# A nanobody on a winged helix-turn-helix domain, swap by swap

The starting design is a 125-residue nanobody that sits on its target mainly through CDR2 and CDR3. The target is a winged helix-turn-helix DNA-binding domain protein from an unclassified Queuovirinae phage.

Target: MPKKIKRLRTLLKNRKNHGKDTICYHLLTKWADMEGFEDWKAMVNDMTAEGWLAPMPSNDQIRFRITL

Starting nanobody: QVQLVESGGGSVQAGGSLRLSCAASGRNASNYNMAWFRQAPGKERENVAVIVVGLNLTYYAESVKGRFTISRDNAKNTVYLQMNSLKPEDTAVYYCAAGDPDSFRPFIPSSINYWGQGTQVTVSS

Predicted complex (target, then binder):
Amino acid sequence: MPKKIKRLRTLLKNRKNHGKDTICYHLLTKWADMEGFEDWKAMVNDMTAEGWLAPMPSNDQIRFRITL
Amino acid sequence: QVQLVESGGGSVQAGGSLRLSCAASGRNASNYNMAWFRQAPGKERENVAVIVVGLNLTYYAESVKGRFTISRDNAKNTVYLQMNSLKPEDTAVYYCAAGDPDSFRPFIPSSINYWGQGTQVTVSS
Repeated sequence: MPKKIKRLRTLLKNRKNHGKDTICYHLLTKWADMEGFEDWKAMVNDMTAEGWLAPMPSNDQIRFRITL
Repeated sequence: QVQLVESGGGSVQAGGSLRLSCAASGRNASNYNMAWFRQAPGKERENVAVIVVGLNLTYYAESVKGRFTISRDNAKNTVYLQMNSLKPEDTAVYYCAAGDPDSFRPFIPSSINYWGQGTQVTVSS
């Protein structure tokens, strides 16, 4: 597993441990930039494939539930 | 320009199933977010389901989650809505919609660039 994606798992776990069970595109795009991913959607697809994120119904911004 | 043509609407008894189709044509038709909306008499048009370009995820309104499935066949430039366990409350005109792939708010009507003509779905008790 790439070193970058392992760091993302830690970030998600820390977020969940601080009582935040969801994440919006804003933070995901910032994490992608910080970790050197060129495409935040590809990063999200990888995280979803690992079972770390799930889609969330929304009437506003694109959001995910953290499912770690 | 993108043109959207819906089909598959009709009448069905409660508990039944229907499959809606939306044929998309035009340059770059595959590069749009695709969605289904519906509008019942006297109500505002509401999102039912969305496929976001570049994400391997789909989004559903809570009222249809577990009963409806949106899918896309890129080879045919066609989007489907499989509607199972239909209820009278699902009675509406269903619209296919194509929205800006860069939109972060694909669930609202103002984010939609192209609409189909609509197809009537009627669910009787």

Numbering runs sequentially along each chain, not by an antibody scheme. CDR2 lies along the target helix bearing Lys41, Val44, Asn45 and Thr48, then reaches the strand residues Pro55 and Phe64. CDR3 covers the target's loop from Ser58 to Ile62 and extends to its Tyr25.

All structures and binding effects here are computed, and none is measured. Each design is compared with the template, meaning the best design so far.

## Around the target's strands and Ile62

The first swap is Y59F in CDR2, where the binder's Tyr59 rests against the target's Pro55, Met56 and Ile62. In silico, affinity improves greatly, and this design becomes the template. Phe59 keeps Pro55 and Ile62 and trades Met56 for Phe64, while the binder's Leu55, Leu57 and Phe104 pick up the target's Trp40, Ala54 and Gln61, respectively. Losing the hydroxyl probably lets the ring settle into this greasy patch without burying a polar group.

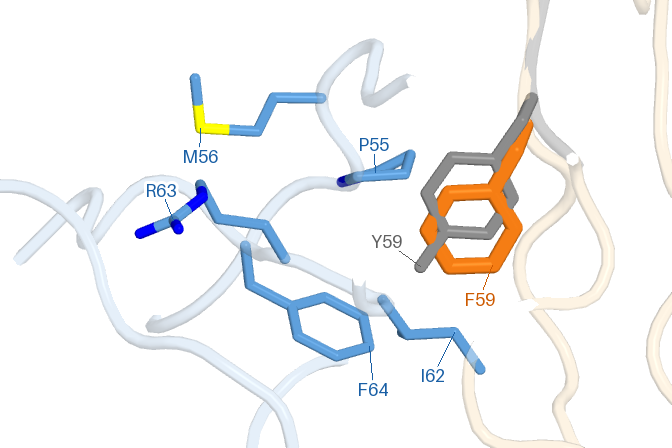
Y59F near the target's Pro55, Met56, Ile62 and Phe64, with the old side chain gray, the new one orange and target residues blue. Throughout, dashed lines are the polar contacts of just the one model drawn; a bond that most other predictions lack is treated as absent in the text.

Next come G54T and L57I. The binder's Gly54 hydrogen-bonds through its backbone to the target's Asn45, and Leu57 touches the target's Thr48, Ala54, Pro55 and Phe64. With both applied, predicted binding weakens sharply, so the template stays. The design has no reliable placement. Both newcomers branch close to the backbone, which could strain CDR2, but either might be responsible.

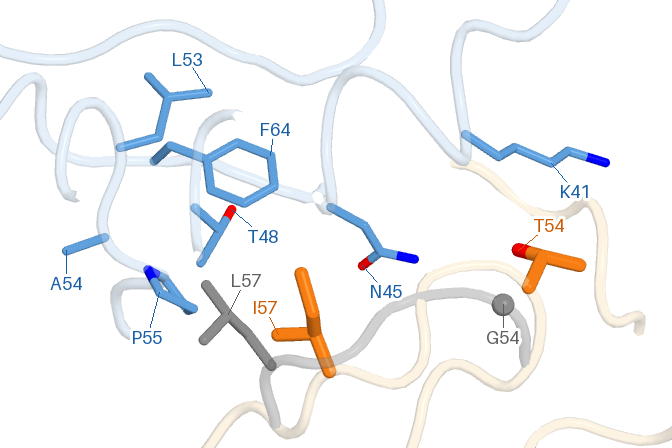
L57I and G54T near the target's Asn45, Thr48, Pro55 and Phe64.

F104M changes a CDR3 ring that touches the target's Tyr25 and Gln61, at a position whose backbone pairs with that of Ile62. Grafting it onto the template improves the predicted grip, and it is carried forward. Met104 keeps Tyr25 and the backbone bond but drops Gln61. The binder's Asn47 and Tyr60 gain hydrogen bonds to the target's Ser58, while its Leu55 leaves Trp40. A small shift in seating may explain the gain.

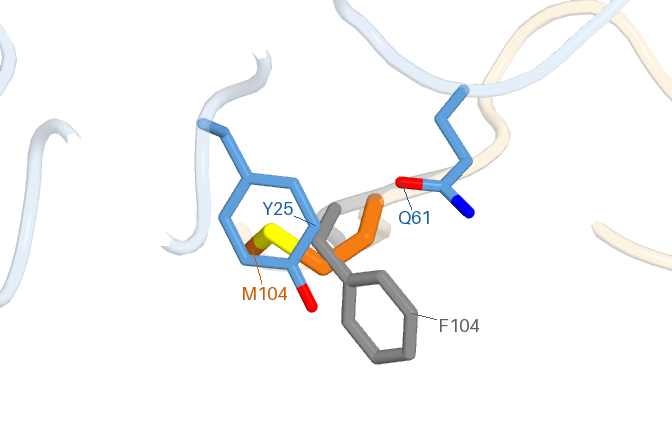
F104M beside the target's Tyr25 and Gln61.

T58I and S103K alter binder residues that only graze the target, Thr58 at Pro55 and Ser103 at Ile62. According to the prediction, the pair makes the binder far worse at holding on, and it is dropped. No dependable pose emerges, and such faint original contacts don't explain why.

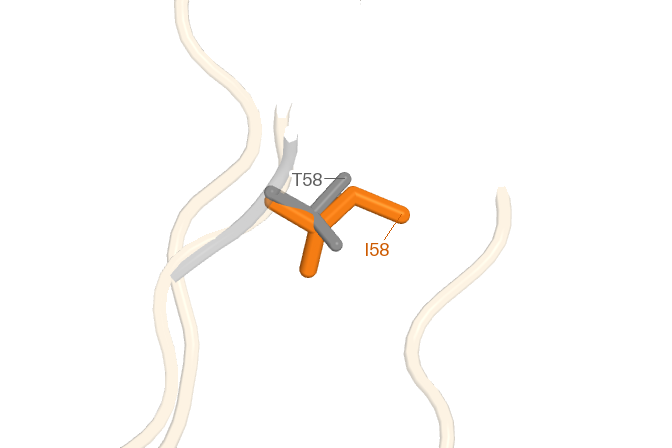
T58I, with no target residue close enough to be drawn.

The next design combines F59W and F107Q. The binder's Phe59 meets the target's Pro55, Ile62 and Phe64, while Phe107 lies across its loop from Ser58 to Ile62. Computed affinity declines, and the template stands. Trp59 keeps the old partners and adds a hydrogen bond to the backbone of the target's Arg63, but Gln107 only skims the loop, and the bonds from the binder's Asn47 and Tyr60 to Ser58 vanish. Lost loop coverage is a plausible cause, though neither swap is isolated.

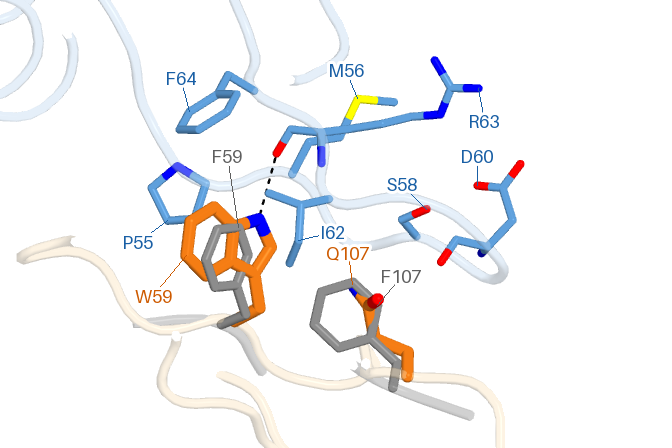
F59W and F107Q among the target's Pro55, Ser58, Asp60, Ile62 and Phe64.

## CDR2 on the helix, CDR3 on the loop

G54E and L57W revisit the binder's Gly54, bonded to the target's Asn45, and Leu57, which lies between the target's helix and strands. Together they should weaken the contact severely, and neither is kept. The model cannot place this binder with confidence. As with G54T and L57I, position 54 gains a side chain and position 57 changes shape, suggesting a tight fit at one or both.

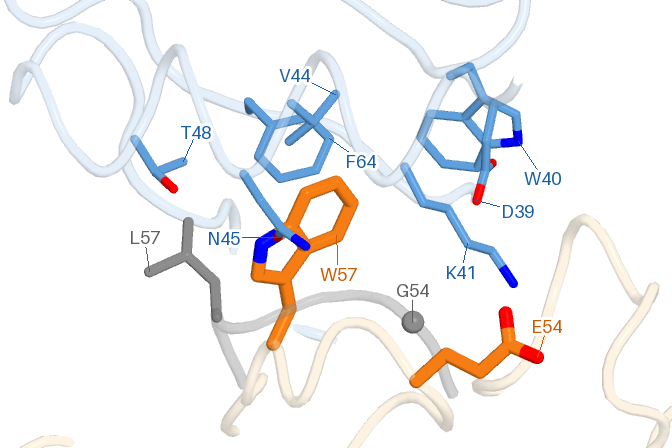
L57W and G54E laid onto the earlier pose, near the target's Lys41, Val44, Asn45 and Thr48.

L57K and F107Y change that same leucine, against the target's Thr48, Ala54, Pro55 and Phe64, and the ring covering the target's loop. Adding them loosens the modelled grip drastically, so the template holds. The pose becomes uncertain. Putting a charge on a largely nonpolar surface is probably costly, although the new hydroxyl could also contribute.

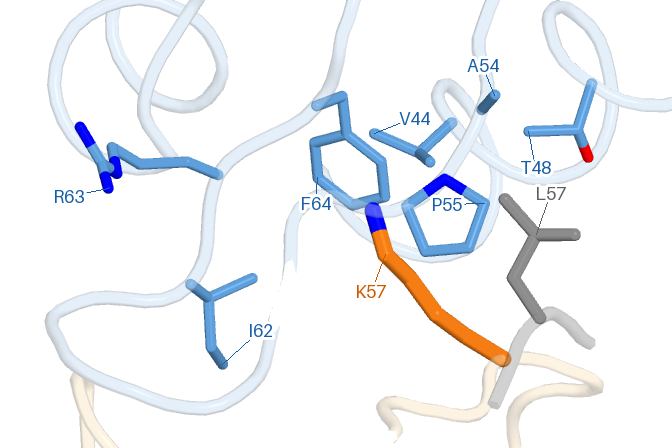
L57K laid onto the earlier pose, near the target's Thr48, Ala54, Pro55 and Phe64.

V53W comes with F107T. The binder's Val53 makes a backbone hydrogen bond to the target's Lys41, and Phe107 spans Ser58 to Ile62. The prediction has this design holding the target much less well, and it is set aside. It finds no convincing pose. Tryptophan may crowd CDR2, threonine may be too small to cover the loop, or both.

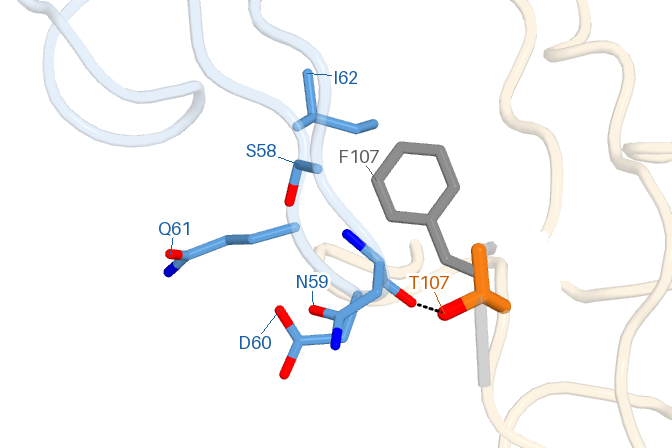
F107T beside the target's loop from Ser58 to Ile62.

L55F is a single swap of the binder leucine that leans on the target's Lys41 and Val44. In silico, affinity falls steeply, and leucine stays. No trustworthy complex remains to inspect, but since both residues are hydrophobic, shape is the likely problem: a broad, rigid ring may not fit against this helix.

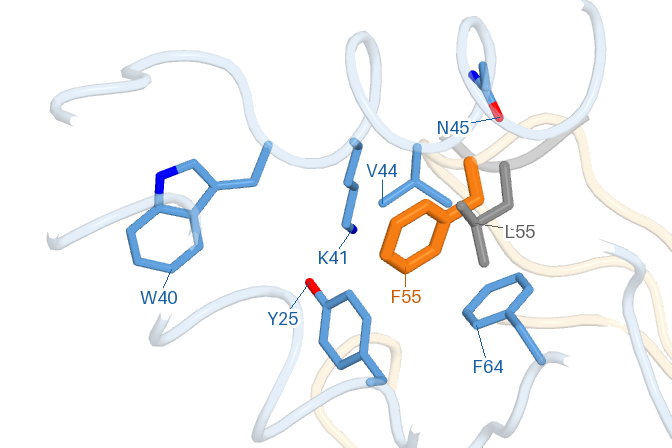
L55F near the target's Trp40, Lys41, Val44 and Asn45.

F59I and F107Y change the binder rings on either side of the target's Ile62, one also touching Pro55 and Phe64, the other the loop. With these applied, binding is expected to weaken greatly, and the template is unchanged. The binder's position is unresolved. Isoleucine may not fill the ring's space, but Tyr107 is again a possible cause.

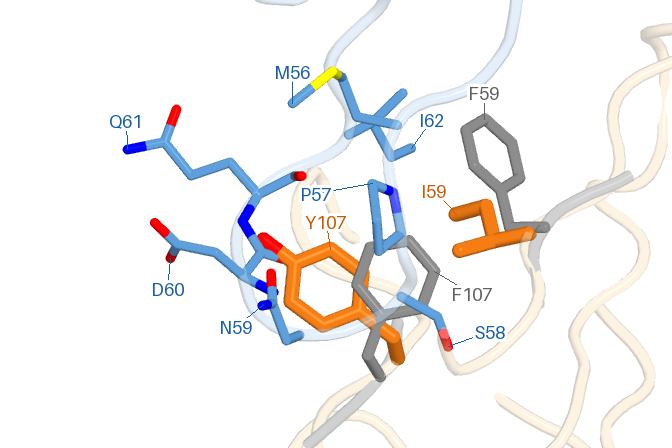
F107Y and F59I laid onto the earlier pose, along the target's Met56 to Ile62.

R105S is then paired with F107Y. The binder's Arg105 forms a salt bridge with the target's Asp60 and touches Gln61, on the loop that Phe107 covers. Grafting these in costs much of the predicted grip, so both are discarded. Again there is no credible pose. Serine cannot supply the salt bridge, yet Tyr107 is common to three such designs and never appears alone, so the cause stays open.

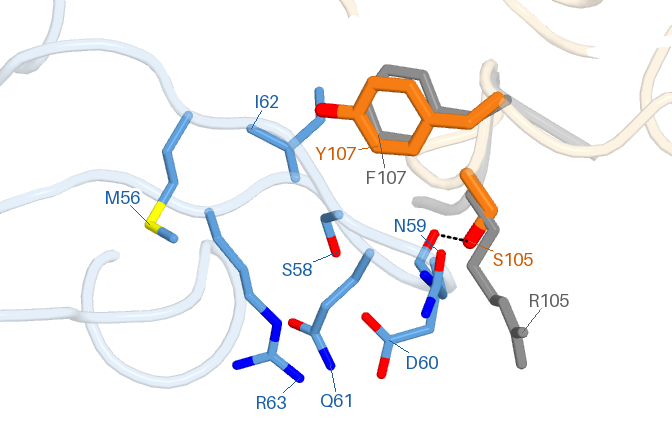
F107Y and R105S near the target's Ser58, Asp60, Gln61 and Ile62.

## Near the target's Asn45 and Tyr25

N56D and T58P both fall in CDR2. The binder's Asn56 touches the target's Asn45 and bonds to it through the backbone, while Thr58 brushes Pro55. According to the prediction, the pair holds the target better, and this design becomes the template. Asp56 adds a side-chain hydrogen bond to Asn45, and Pro58 still only brushes Pro55. The binder's Leu55 gains the target's Phe64, its Leu57 loses Ala54 and Phe64, and its Asn47 lets go of Ser58. The added bond, a stiffening of CDR2 by proline, or both could be helping.

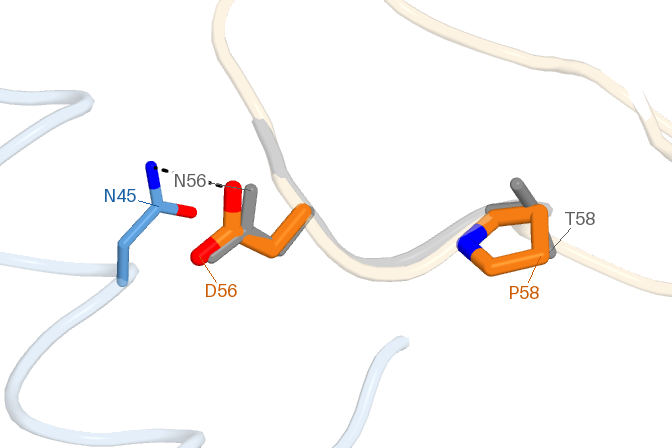
N56D and T58P with the target's Asn45.

Y32Q and M104W follow. The binder's Tyr32, in CDR1, has no lasting target contact, while Met104 now touches the target's Tyr25 and Trp40 and pairs backbones with Ile62. Computed affinity improves, and both swaps join the template. Gln32 also makes no regular contact. Trp104 keeps Tyr25 and the backbone bond and exchanges Trp40 for Gln61, while the binder's Leu55 loses Phe64. The broad ring may suit Tyr25, but an indirect effect of Gln32 cannot be excluded.

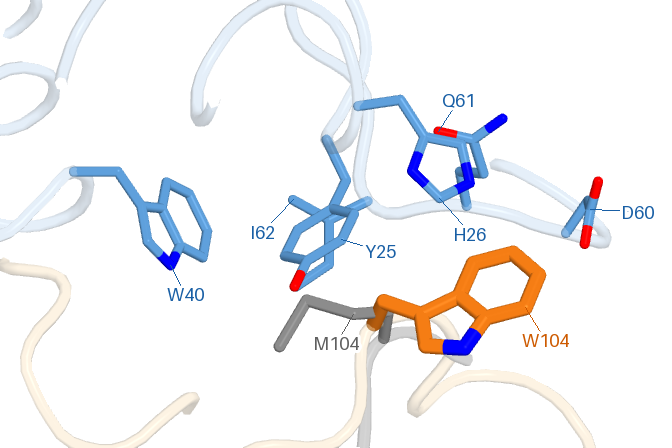
M104W near the target's Tyr25, Trp40, Gln61 and Ile62.

## The helix edge and the loop around Asp60

D56G and R105K alter two polar contacts: the binder's Asp56 bonds to the target's Asn45, and Arg105 bridges to Asp60. When both are applied, the interaction should weaken dramatically, so the template remains. No pose can be trusted. Glycine removes a bonding side chain and may loosen CDR2, while lysine keeps the charge but lacks arginine's forked bonding geometry. Either could matter.

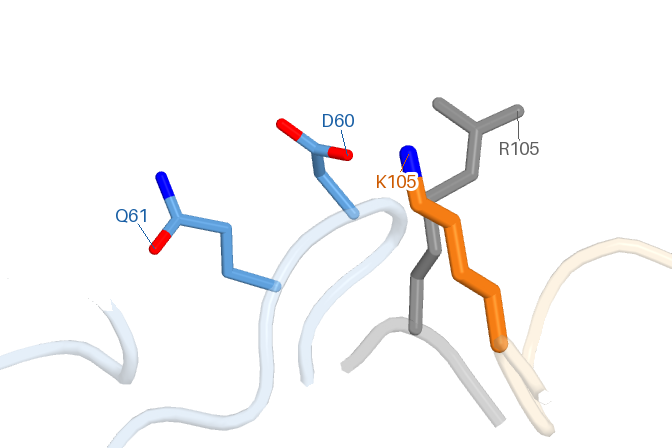
R105K laid onto the earlier pose, beside the target's Asp60 and Gln61.

S103F replaces the binder serine that just reaches the target's Ile62. Grafting it in loosens the predicted grip, and serine is retained. Phe103 finds no consistent partner. The binder's Pro101 loses its backbone bond to the target's Lys41, its Leu55 loses Trp40, and its Trp104 moves from Gln61 to Trp40. The bulk seems to disturb CDR3 while offering nothing in return.

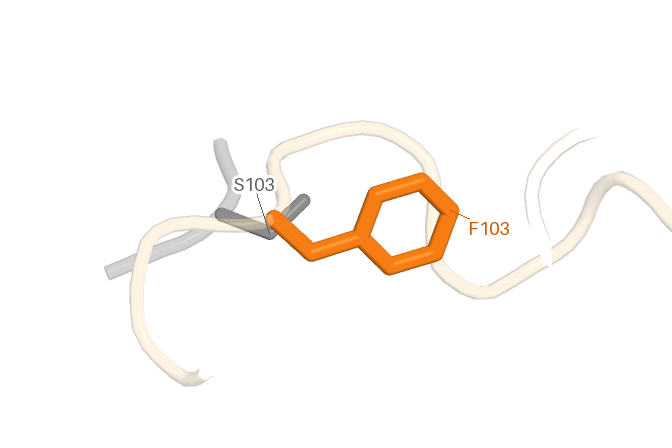
S103F, with no target residue near enough to be shown.

F107S shrinks the binder ring that now rests on the target's Ser58 and Ile62. The prediction makes this binder far worse at holding the target, and the swap is not kept. It has no well-defined pose. This single swap gives the clearest evidence that position 107 matters, probably because a small polar side chain leaves the loop uncovered.

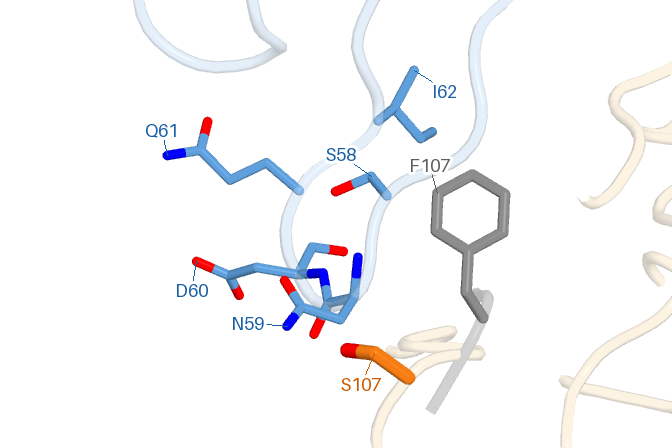
F107S laid onto the earlier pose, along the target's Ser58 to Ile62.

## The whole interface

The best design overall is the one from the Y32Q and M104W step. Relative to the start it carries Y32Q, N56D, T58P, Y59F and F104W, and it is predicted to bind far better, with a confidently modelled interface.

Final nanobody: QVQLVESGGGSVQAGGSLRLSCAASGRNASNQNMAWFRQAPGKERENVAVIVVGLDLPFYAESVKGRFTISRDNAKNTVYLQMNSLKPEDTAVYYCAAGDPDSWRPFIPSSINYWGQGTQVTVSS

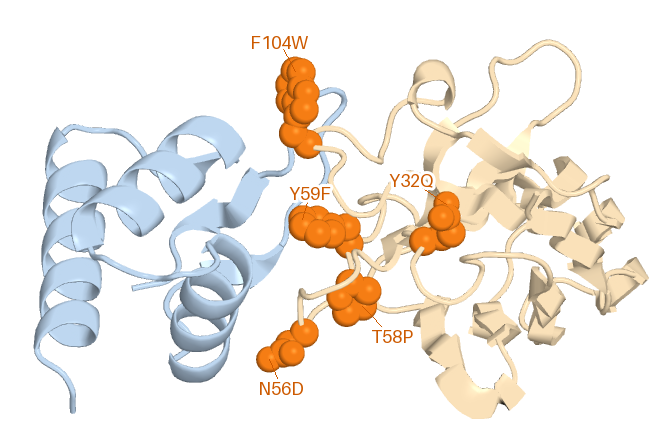
The whole final complex, with the target pale blue, the binder pale orange and side chains that differ from the start as orange spheres.

The predictions favor nonpolar cover around the target's Ile62: phenylalanine at binder position 59, reaching Pro55 and Phe64, and another at 107, over the loop alongside the binder's Pro106. Position 104 accepts several large hydrophobic side chains against the target's Tyr25, with its backbone bond to Ile62 intact throughout. Along the helix, the predictions favor leucine at binder position 55 and backbone bonds to the target's Lys41 and Asn45.

Less certainly, since they were changed only in pairs, the favored binder residues include Val53, Gly54, Leu57, Asp56 with Pro58, and Arg105 facing the target's Asp60. The clearest things to avoid in the binder are a hydroxyl on the ring at 59, phenylalanine at 55 or 103, and a small polar residue at 107.